# A nanobody against a Variovorax Knr4/Smi1-like protein

The surface covered by this nanobody consisted mainly of two helical stretches, one largely uncharged and the other bearing both positive and negative side chains, together with neighboring loop and strand residues. It belonged to a Knr4/Smi1-like domain-containing protein from an unclassified Variovorax. All structures and binding outcomes described here were computed, and none was measured.

Target sequence: MNLEDPFRAVEEWSGCAISQPLRALLSSLGDTTVGDLAHFYAPVDLLERNETYETRTYCPGWLTIGDDGGGSAIVVAPDRWPTAVYLVGHGSMSRADFVEVAEDLREWISSDCSCRFPR

Starting nanobody: EVQLQASGGGFVQPGGSLRLSCAASGYDLEYLSVGWFRQAPGKEREFVSAISDDPGGTTYYADSVKGRFTISRDNSKNTVYLQMNSLRAEDTATYYCAPILVKRYIGSVEGVKYWGQGTQVTVSS

A model of the two together, with the target as the first chain:
Amino acid sequence: MNLEDPFRAVEEWSGCAISQPLRALLSSLGDTTVGDLAHFYAPVDLLERNETYETRTYCPGWLTIGDDGGGSAIVVAPDRWPTAVYLVGHGSMSRADFVEVAEDLREWISSDCSCRFPR
Amino acid sequence: EVQLQASGGGFVQPGGSLRLSCAASGYDLEYLSVGWFRQAPGKEREFVSAISDDPGGTTYYADSVKGRFTISRDNSKNTVYLQMNSLRAEDTATYYCAPILVKRYIGSVEGVKYWGQGTQVTVSS
Repeated sequence: MNLEDPFRAVEEWSGCAISQPLRALLSSLGDTTVGDLAHFYAPVDLLERNETYETRTYCPGWLTIGDDGGGSAIVVAPDRWPTAVYLVGHGSMSRADFVEVAEDLREWISSDCSCRFPR
Repeated sequence: EVQLQASGGGFVQPGGSLRLSCAASGYDLEYLSVGWFRQAPGKEREFVSAISDDPGGTTYYADSVKGRFTISRDNSKNTVYLQMNSLRAEDTATYYCAPILVKRYIGSVEGVKYWGQGTQVTVSS
């Protein structure tokens, strides 16, 4: 086991694969804020953050990769690429309450994480 | 955190050539835009060149290096290169590579979160 690979720890915990493009993107971002709203977690923090928000329990198949600084998690389907971006309140974490804010995580980041709220 | 490793610097005469390499371990550079930057003694860091992560691999160059420097990507080696030809004394600097994640920072140093160790290029007769 490679104990220096934080993505492997998350994969083992969640049972979900994390795509190679997502790994590259999250590693390059690190612990950072893009635009006004989107705070992304460093890979070494992903397991602890997802344990804290109980992502596996409330929205299995999803991964929390950040937050908006205002009580919502940023979640994606980690085994897909491109992957759409959703917000959900930390008090819910339920798939039924997901709000799509971008169709493509990479393009969202490239465009300074500008928000678009579906109806 | 992510720091890209620049290497391949050295001592070279004016008119000479060097090729710099930018590598990462633990993740694939093909999914990232990569920029080259440099800092000469007593000067601020400046943008040199970039290659985008789009399928066409769009390239960008500072005016001072256009026609002399070529950026390229070899995904099989997980490496981005900067081929520097027709080197001049004013190209003497420490060279750095870093990912570029937001389009408006192409051509700028503002988006660089972490400066790794650079590689020294010295152009002198």

Residues are numbered sequentially along each chain, without an antibody numbering scheme. Each mutant carried one edit to the nanobody and was compared with the parent, meaning the best design up to that point.

## CDR3 near target Asp112 and CDR1 near target Pro21

The first edit, valine 102 to glutamine in CDR3, was predicted to strengthen binding. Valine had only rested against the target's Asp112, whereas glutamine hydrogen-bonded to it and also packed against target Val34. A longer side chain ending in an amide probably suited this mix of polar and nonpolar neighbors. The mutant became the parent.

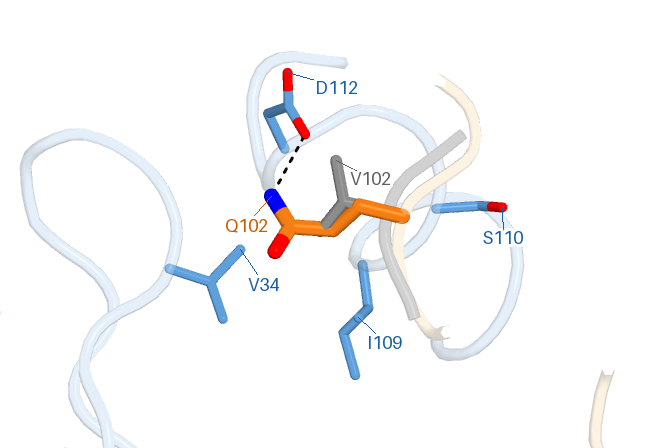
Valine 102 to glutamine beside target Val34 and Asp112, with the old side chain in gray, the new one in orange and target residues in blue. Dashes in these pictures mark polar contacts in a single prediction; the discussion ignores those that don't recur across predictions.

In CDR1, changing tyrosine 31 to arginine sharply decreased predicted affinity. The tyrosine had lain against target Gln20 and Pro21, but the mutant could not be placed reliably on the target. A flexible, charged chain may have been a poor substitute for a flat ring, and tyrosine stayed.

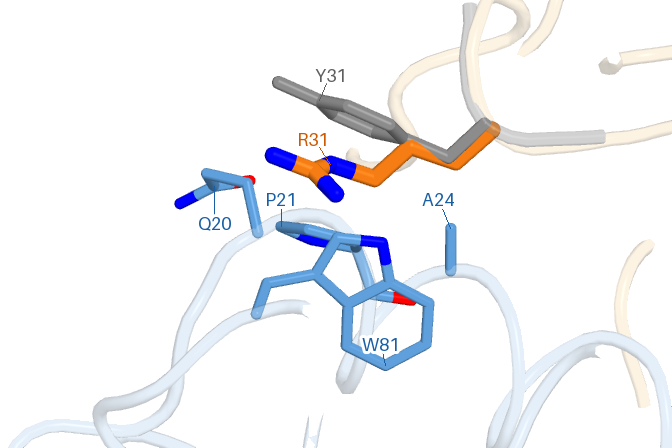
Tyrosine 31 to arginine, overlaid on the parent's pose, near target Gln20, Pro21 and Ala24.

Tyrosine 31 to phenylalanine left predicted affinity about the same. The ring still covered target Gln20 and Pro21, which suggested that the hydroxyl contributed little. The parent was retained.

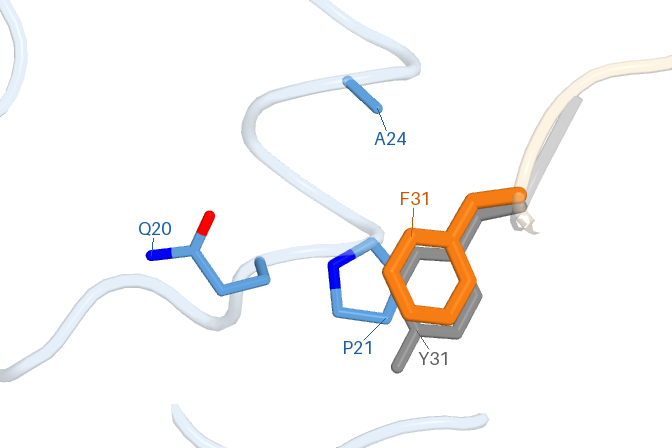
Tyrosine 31 to phenylalanine beside target Gln20, Pro21 and Ala24.

With tyrosine 31 to leucine, the mutant was expected to be a much weaker binder. No dependable binding arrangement emerged, and the edit was dropped. Hydrophobicity alone therefore seemed insufficient here. Aromatic faces often stack well on proline, which could explain why both rings were tolerated against target Pro21 while leucine and arginine were not.

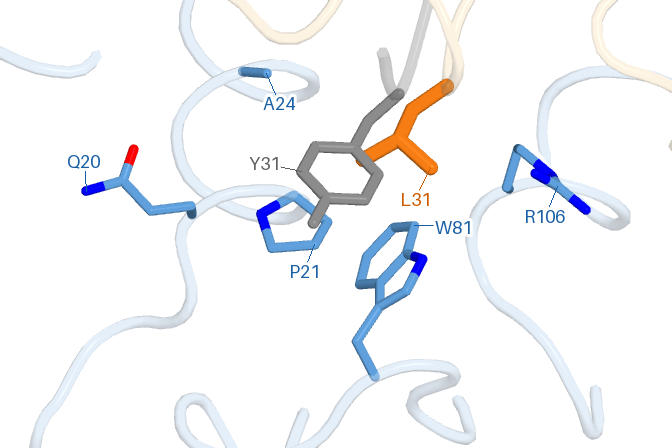
Tyrosine 31 to leucine, with target Gln20, Pro21, Ala24 and Trp81.

## The two target helices, at Ser110 and Ala24

Changing lysine 103 to arginine in CDR3 increased predicted affinity. Lysine had formed a salt bridge with target Glu107, packed against target Ser110 and shared a backbone-to-backbone hydrogen bond with that serine. Arginine preserved all of this and added hydrogen bonds to Ser110 and Ser111. Its guanidinium group offers several donors, which probably let it engage the acid and the serines together. This edit was carried forward.

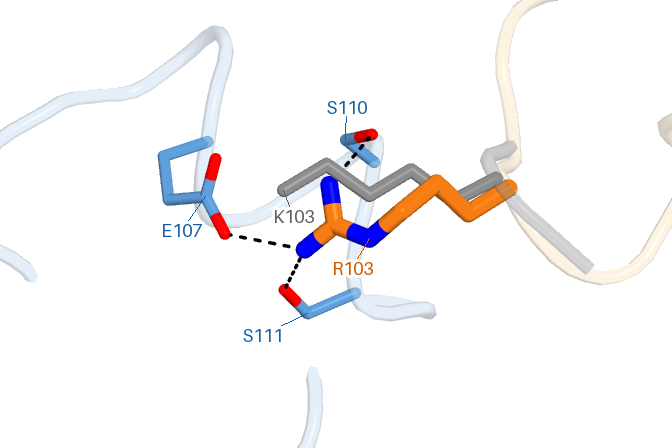
Lysine 103 to arginine beside target Glu107, Ser110 and Ser111.

Tyrosine 31 to phenylalanine, repeated in the new parent, was again about equal by the score. Packing on target Gln20 and Pro21 persisted. Elsewhere, the backbone of nanobody Ile100 gained a hydrogen bond to target Arg106, without evident benefit. Tyrosine was kept.

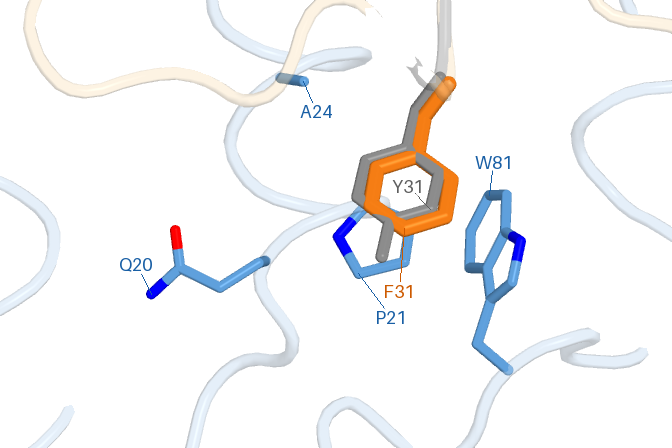
Tyrosine 31 to phenylalanine, with target Gln20, Pro21, Ala24 and Trp81.

The neighboring CDR1 edit, leucine 32 to valine, gave a mutant that was superior by the score. In the parent, leucine had packed against target Ala24. The shorter valine only grazed Ala24 and Ser28, and nanobody Val2 in the framework lost its contact with target Ser27. These contacts did not explain the gain, but the mutant became the parent.

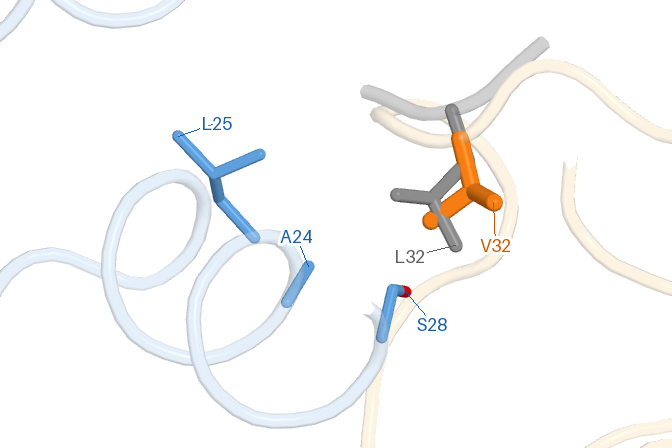
Leucine 32 to valine beside target Ala24, Leu25 and Ser28.

Reverting arginine 103 to lysine was predicted to weaken binding. The salt bridge to target Glu107 and the packing and backbone bond with Ser110 survived, but the hydrogen bond to Ser111 disappeared. Arginine was retained. Having now outperformed lysine in two backgrounds, it appeared to supply useful hydrogen bonding as well as charge.

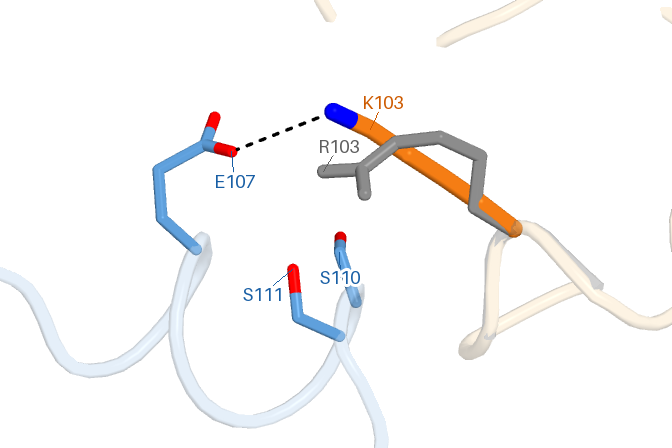
Arginine 103 to lysine beside target Glu107, Ser110 and Ser111.

## CDR3 along target Ser28 to Thr32

Predicted affinity fell steeply on changing proline 99 to glutamine. Proline had sat against target Ser28, and the mutant yielded no trustworthy model of the complex. Proline is compact and restricts the backbone, so its replacement may have crowded the helix or loosened the base of CDR3. The edit was discarded.

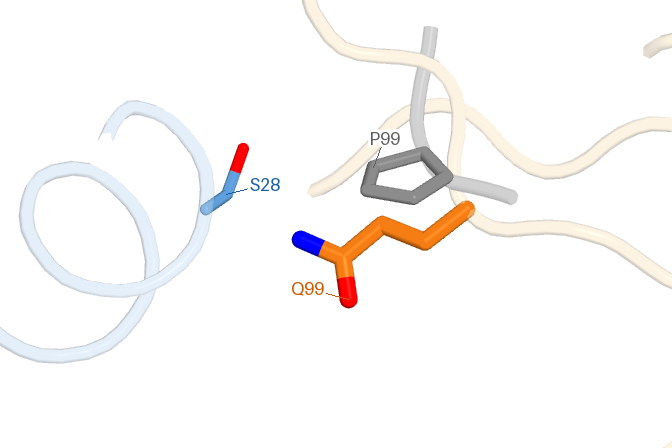
Proline 99 to glutamine beside target Ser28.

Leucine 101 to asparagine produced what was expected to be a stronger binder. Leucine had packed on target Ser28 and Leu29, with its backbone hydrogen-bonded to target Arg106. Asparagine lost that bond but kept the packing and formed a hydrogen bond to Ser28. In CDR1, Tyr27 gained contact with target Ser28, and Val32 settled against Ala24 and Ser28. A small amide plausibly satisfied the serine while letting both loops sit closer. This mutant became the parent.

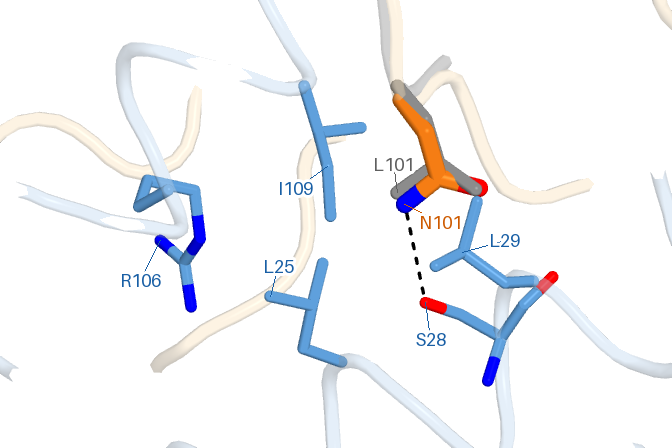
Leucine 101 to asparagine among target Leu25, Ser28, Leu29 and Arg106.

The mutant with proline 99 to histidine was far inferior by the score. Where proline had touched target Ser28, histidine left the whole placement of the nanobody uncertain, so proline stayed. Both replacements were larger and freed the backbone, which left open whether size or rigidity mattered more.

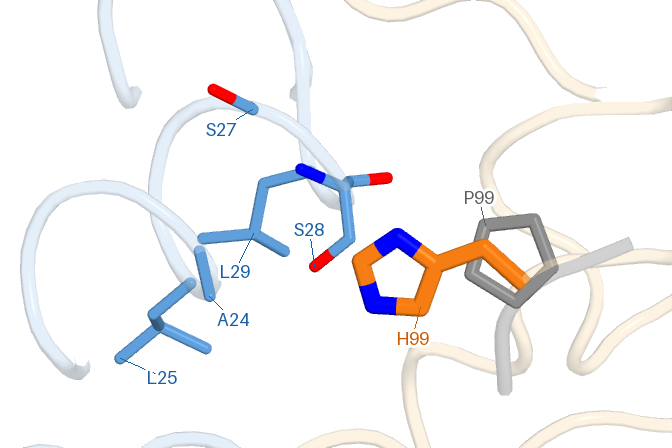
Proline 99 to histidine, overlaid on the parent's pose, near target Ala24, Ser27 and Ser28.

Toward the other end of CDR3, lysine 113 to tyrosine was predicted to weaken binding greatly. Lysine had donated a hydrogen bond to the backbone of target Asp31. Tyrosine instead leaned on target Thr32, and nanobody Tyr27 lost its contact with target Ser28. The ring's packing apparently could not replace a flexible donor able to reach the backbone. The parent was unchanged.

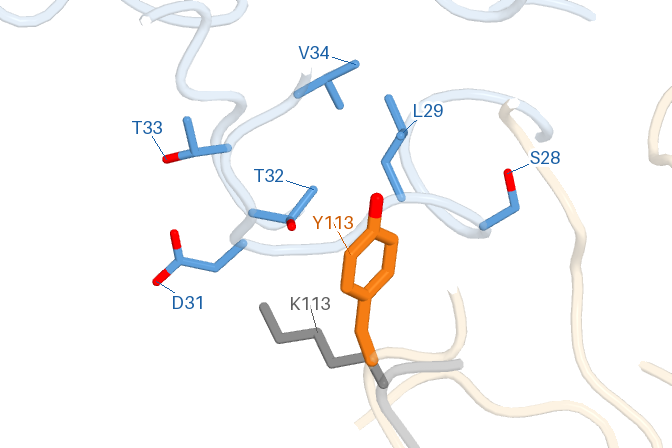
Lysine 113 to tyrosine near target Asp31, Thr32 and Val34.

## The acidic patch and the helix from target Gln20 to Leu29

Changing arginine 103 to tyrosine caused a large decrease in predicted affinity. Arginine had linked target Glu107, Ser110 and Ser111, whereas the mutant had no convincing bound position. Both basic residues tried here had formed the salt bridge, so losing the charge was a likely cause, although the ring's shape may have contributed. The edit was rejected.

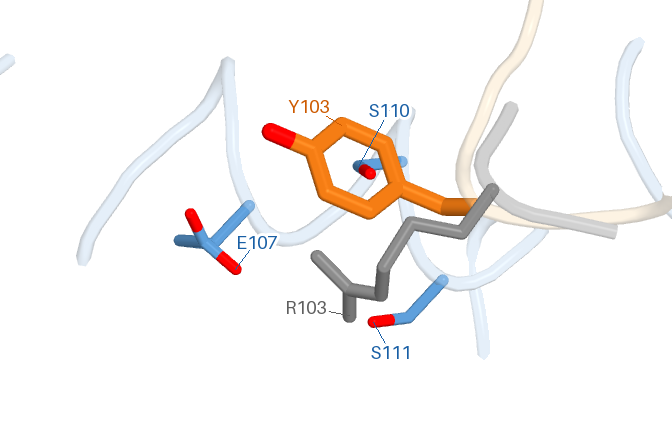
Arginine 103 to tyrosine, overlaid on the parent's pose, near target Glu107, Ser110 and Ser111.

Next door, arginine 104 to tyrosine was also expected to give a far weaker binder. This arginine had packed against target Asp112 and formed a salt bridge with it. A neutral ring could not supply that pairing, which may be why the modelled complex became unreliable. Arginine remained.

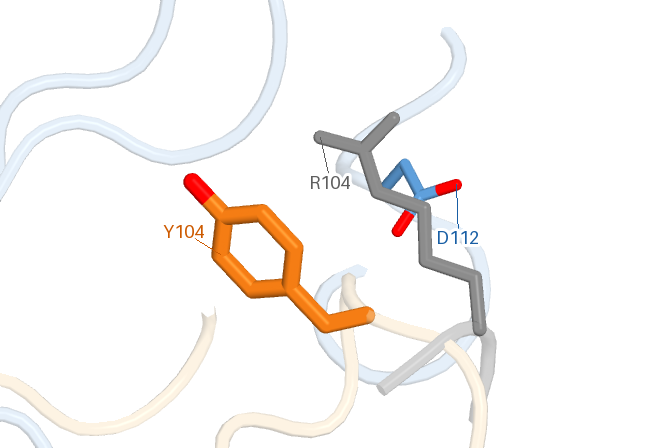
Arginine 104 to tyrosine, overlaid on the parent's pose, near target Asp112.

In the nanobody's CDR1, aspartate 28 to glutamate made no appreciable difference to predicted affinity. Both acids merely brushed target Gln20 and Ala24, so the extra methylene seemed to find nothing useful at this edge of the interface. The edit was not adopted.

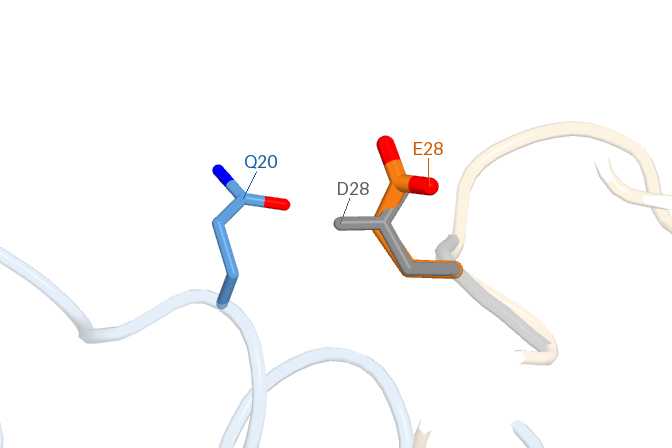
Aspartate 28 to glutamate near target Gln20.

Asparagine 101 to valine was markedly inferior by the score. Valine still packed on target Ser28 and Leu29 but could not make asparagine's hydrogen bond to Ser28. Nanobody Tyr27 and Val32 also lost contact with that serine, and Arg103 lost a hydrogen bond to target Ser110. Asparagine was kept. Its advantage over both leucine and valine suggested that polarity mattered here, beyond simply having a small side chain.

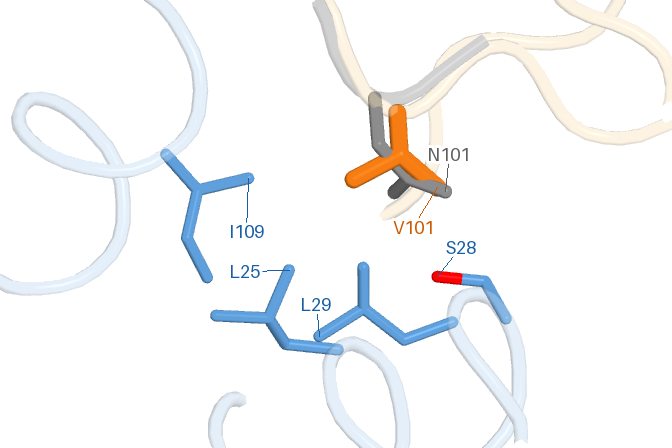
Asparagine 101 to valine among target Leu25, Ser28, Leu29 and Ile109.

## The complete interface

The best design combined leucine 32 to valine, leucine 101 to asparagine, valine 102 to glutamine and lysine 103 to arginine. It was predicted to bind far more strongly than the starting nanobody, and its interface was modelled with confidence.

Final nanobody: EVQLQASGGGFVQPGGSLRLSCAASGYDLEYVSVGWFRQAPGKEREFVSAISDDPGGTTYYADSVKGRFTISRDNSKNTVYLQMNSLRAEDTATYYCAPINQRRYIGSVEGVKYWGQGTQVTVSS

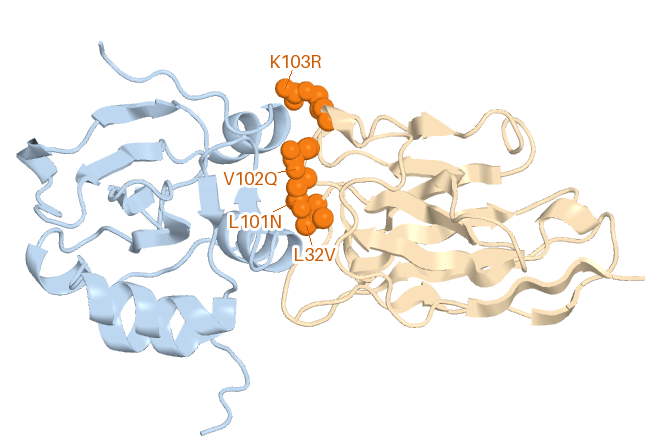
The final complex, with the target in pale blue, the nanobody in pale orange and the side chains that differ from the start as orange spheres.

Against the target's acidic patch, the predictions favored polar and basic CDR3 side chains. Gln102 bridged target Val34 and Asp112, Arg103 engaged Glu107, Ser110 and Ser111, and Arg104 paired with Asp112. Nanobody Asp53 in CDR2 formed a further salt bridge with target Arg106, although it was never varied.

Along the other helix, they favored an aromatic ring at nanobody position 31 over target Pro21, and valine over leucine at position 32. Around target Ser28, they favored proline at 99 and a small hydrogen-bonding amide at 101, with the unedited Tyr27 packing alongside. Just beyond the helix, they favored lysine at 113 to reach the backbone of target Asp31. The choices to avoid, on these predictions, were leucine or arginine at 31, larger residues in place of Pro99, aliphatic side chains at 101, and tyrosine in place of the basic residues at 103, 104 and 113.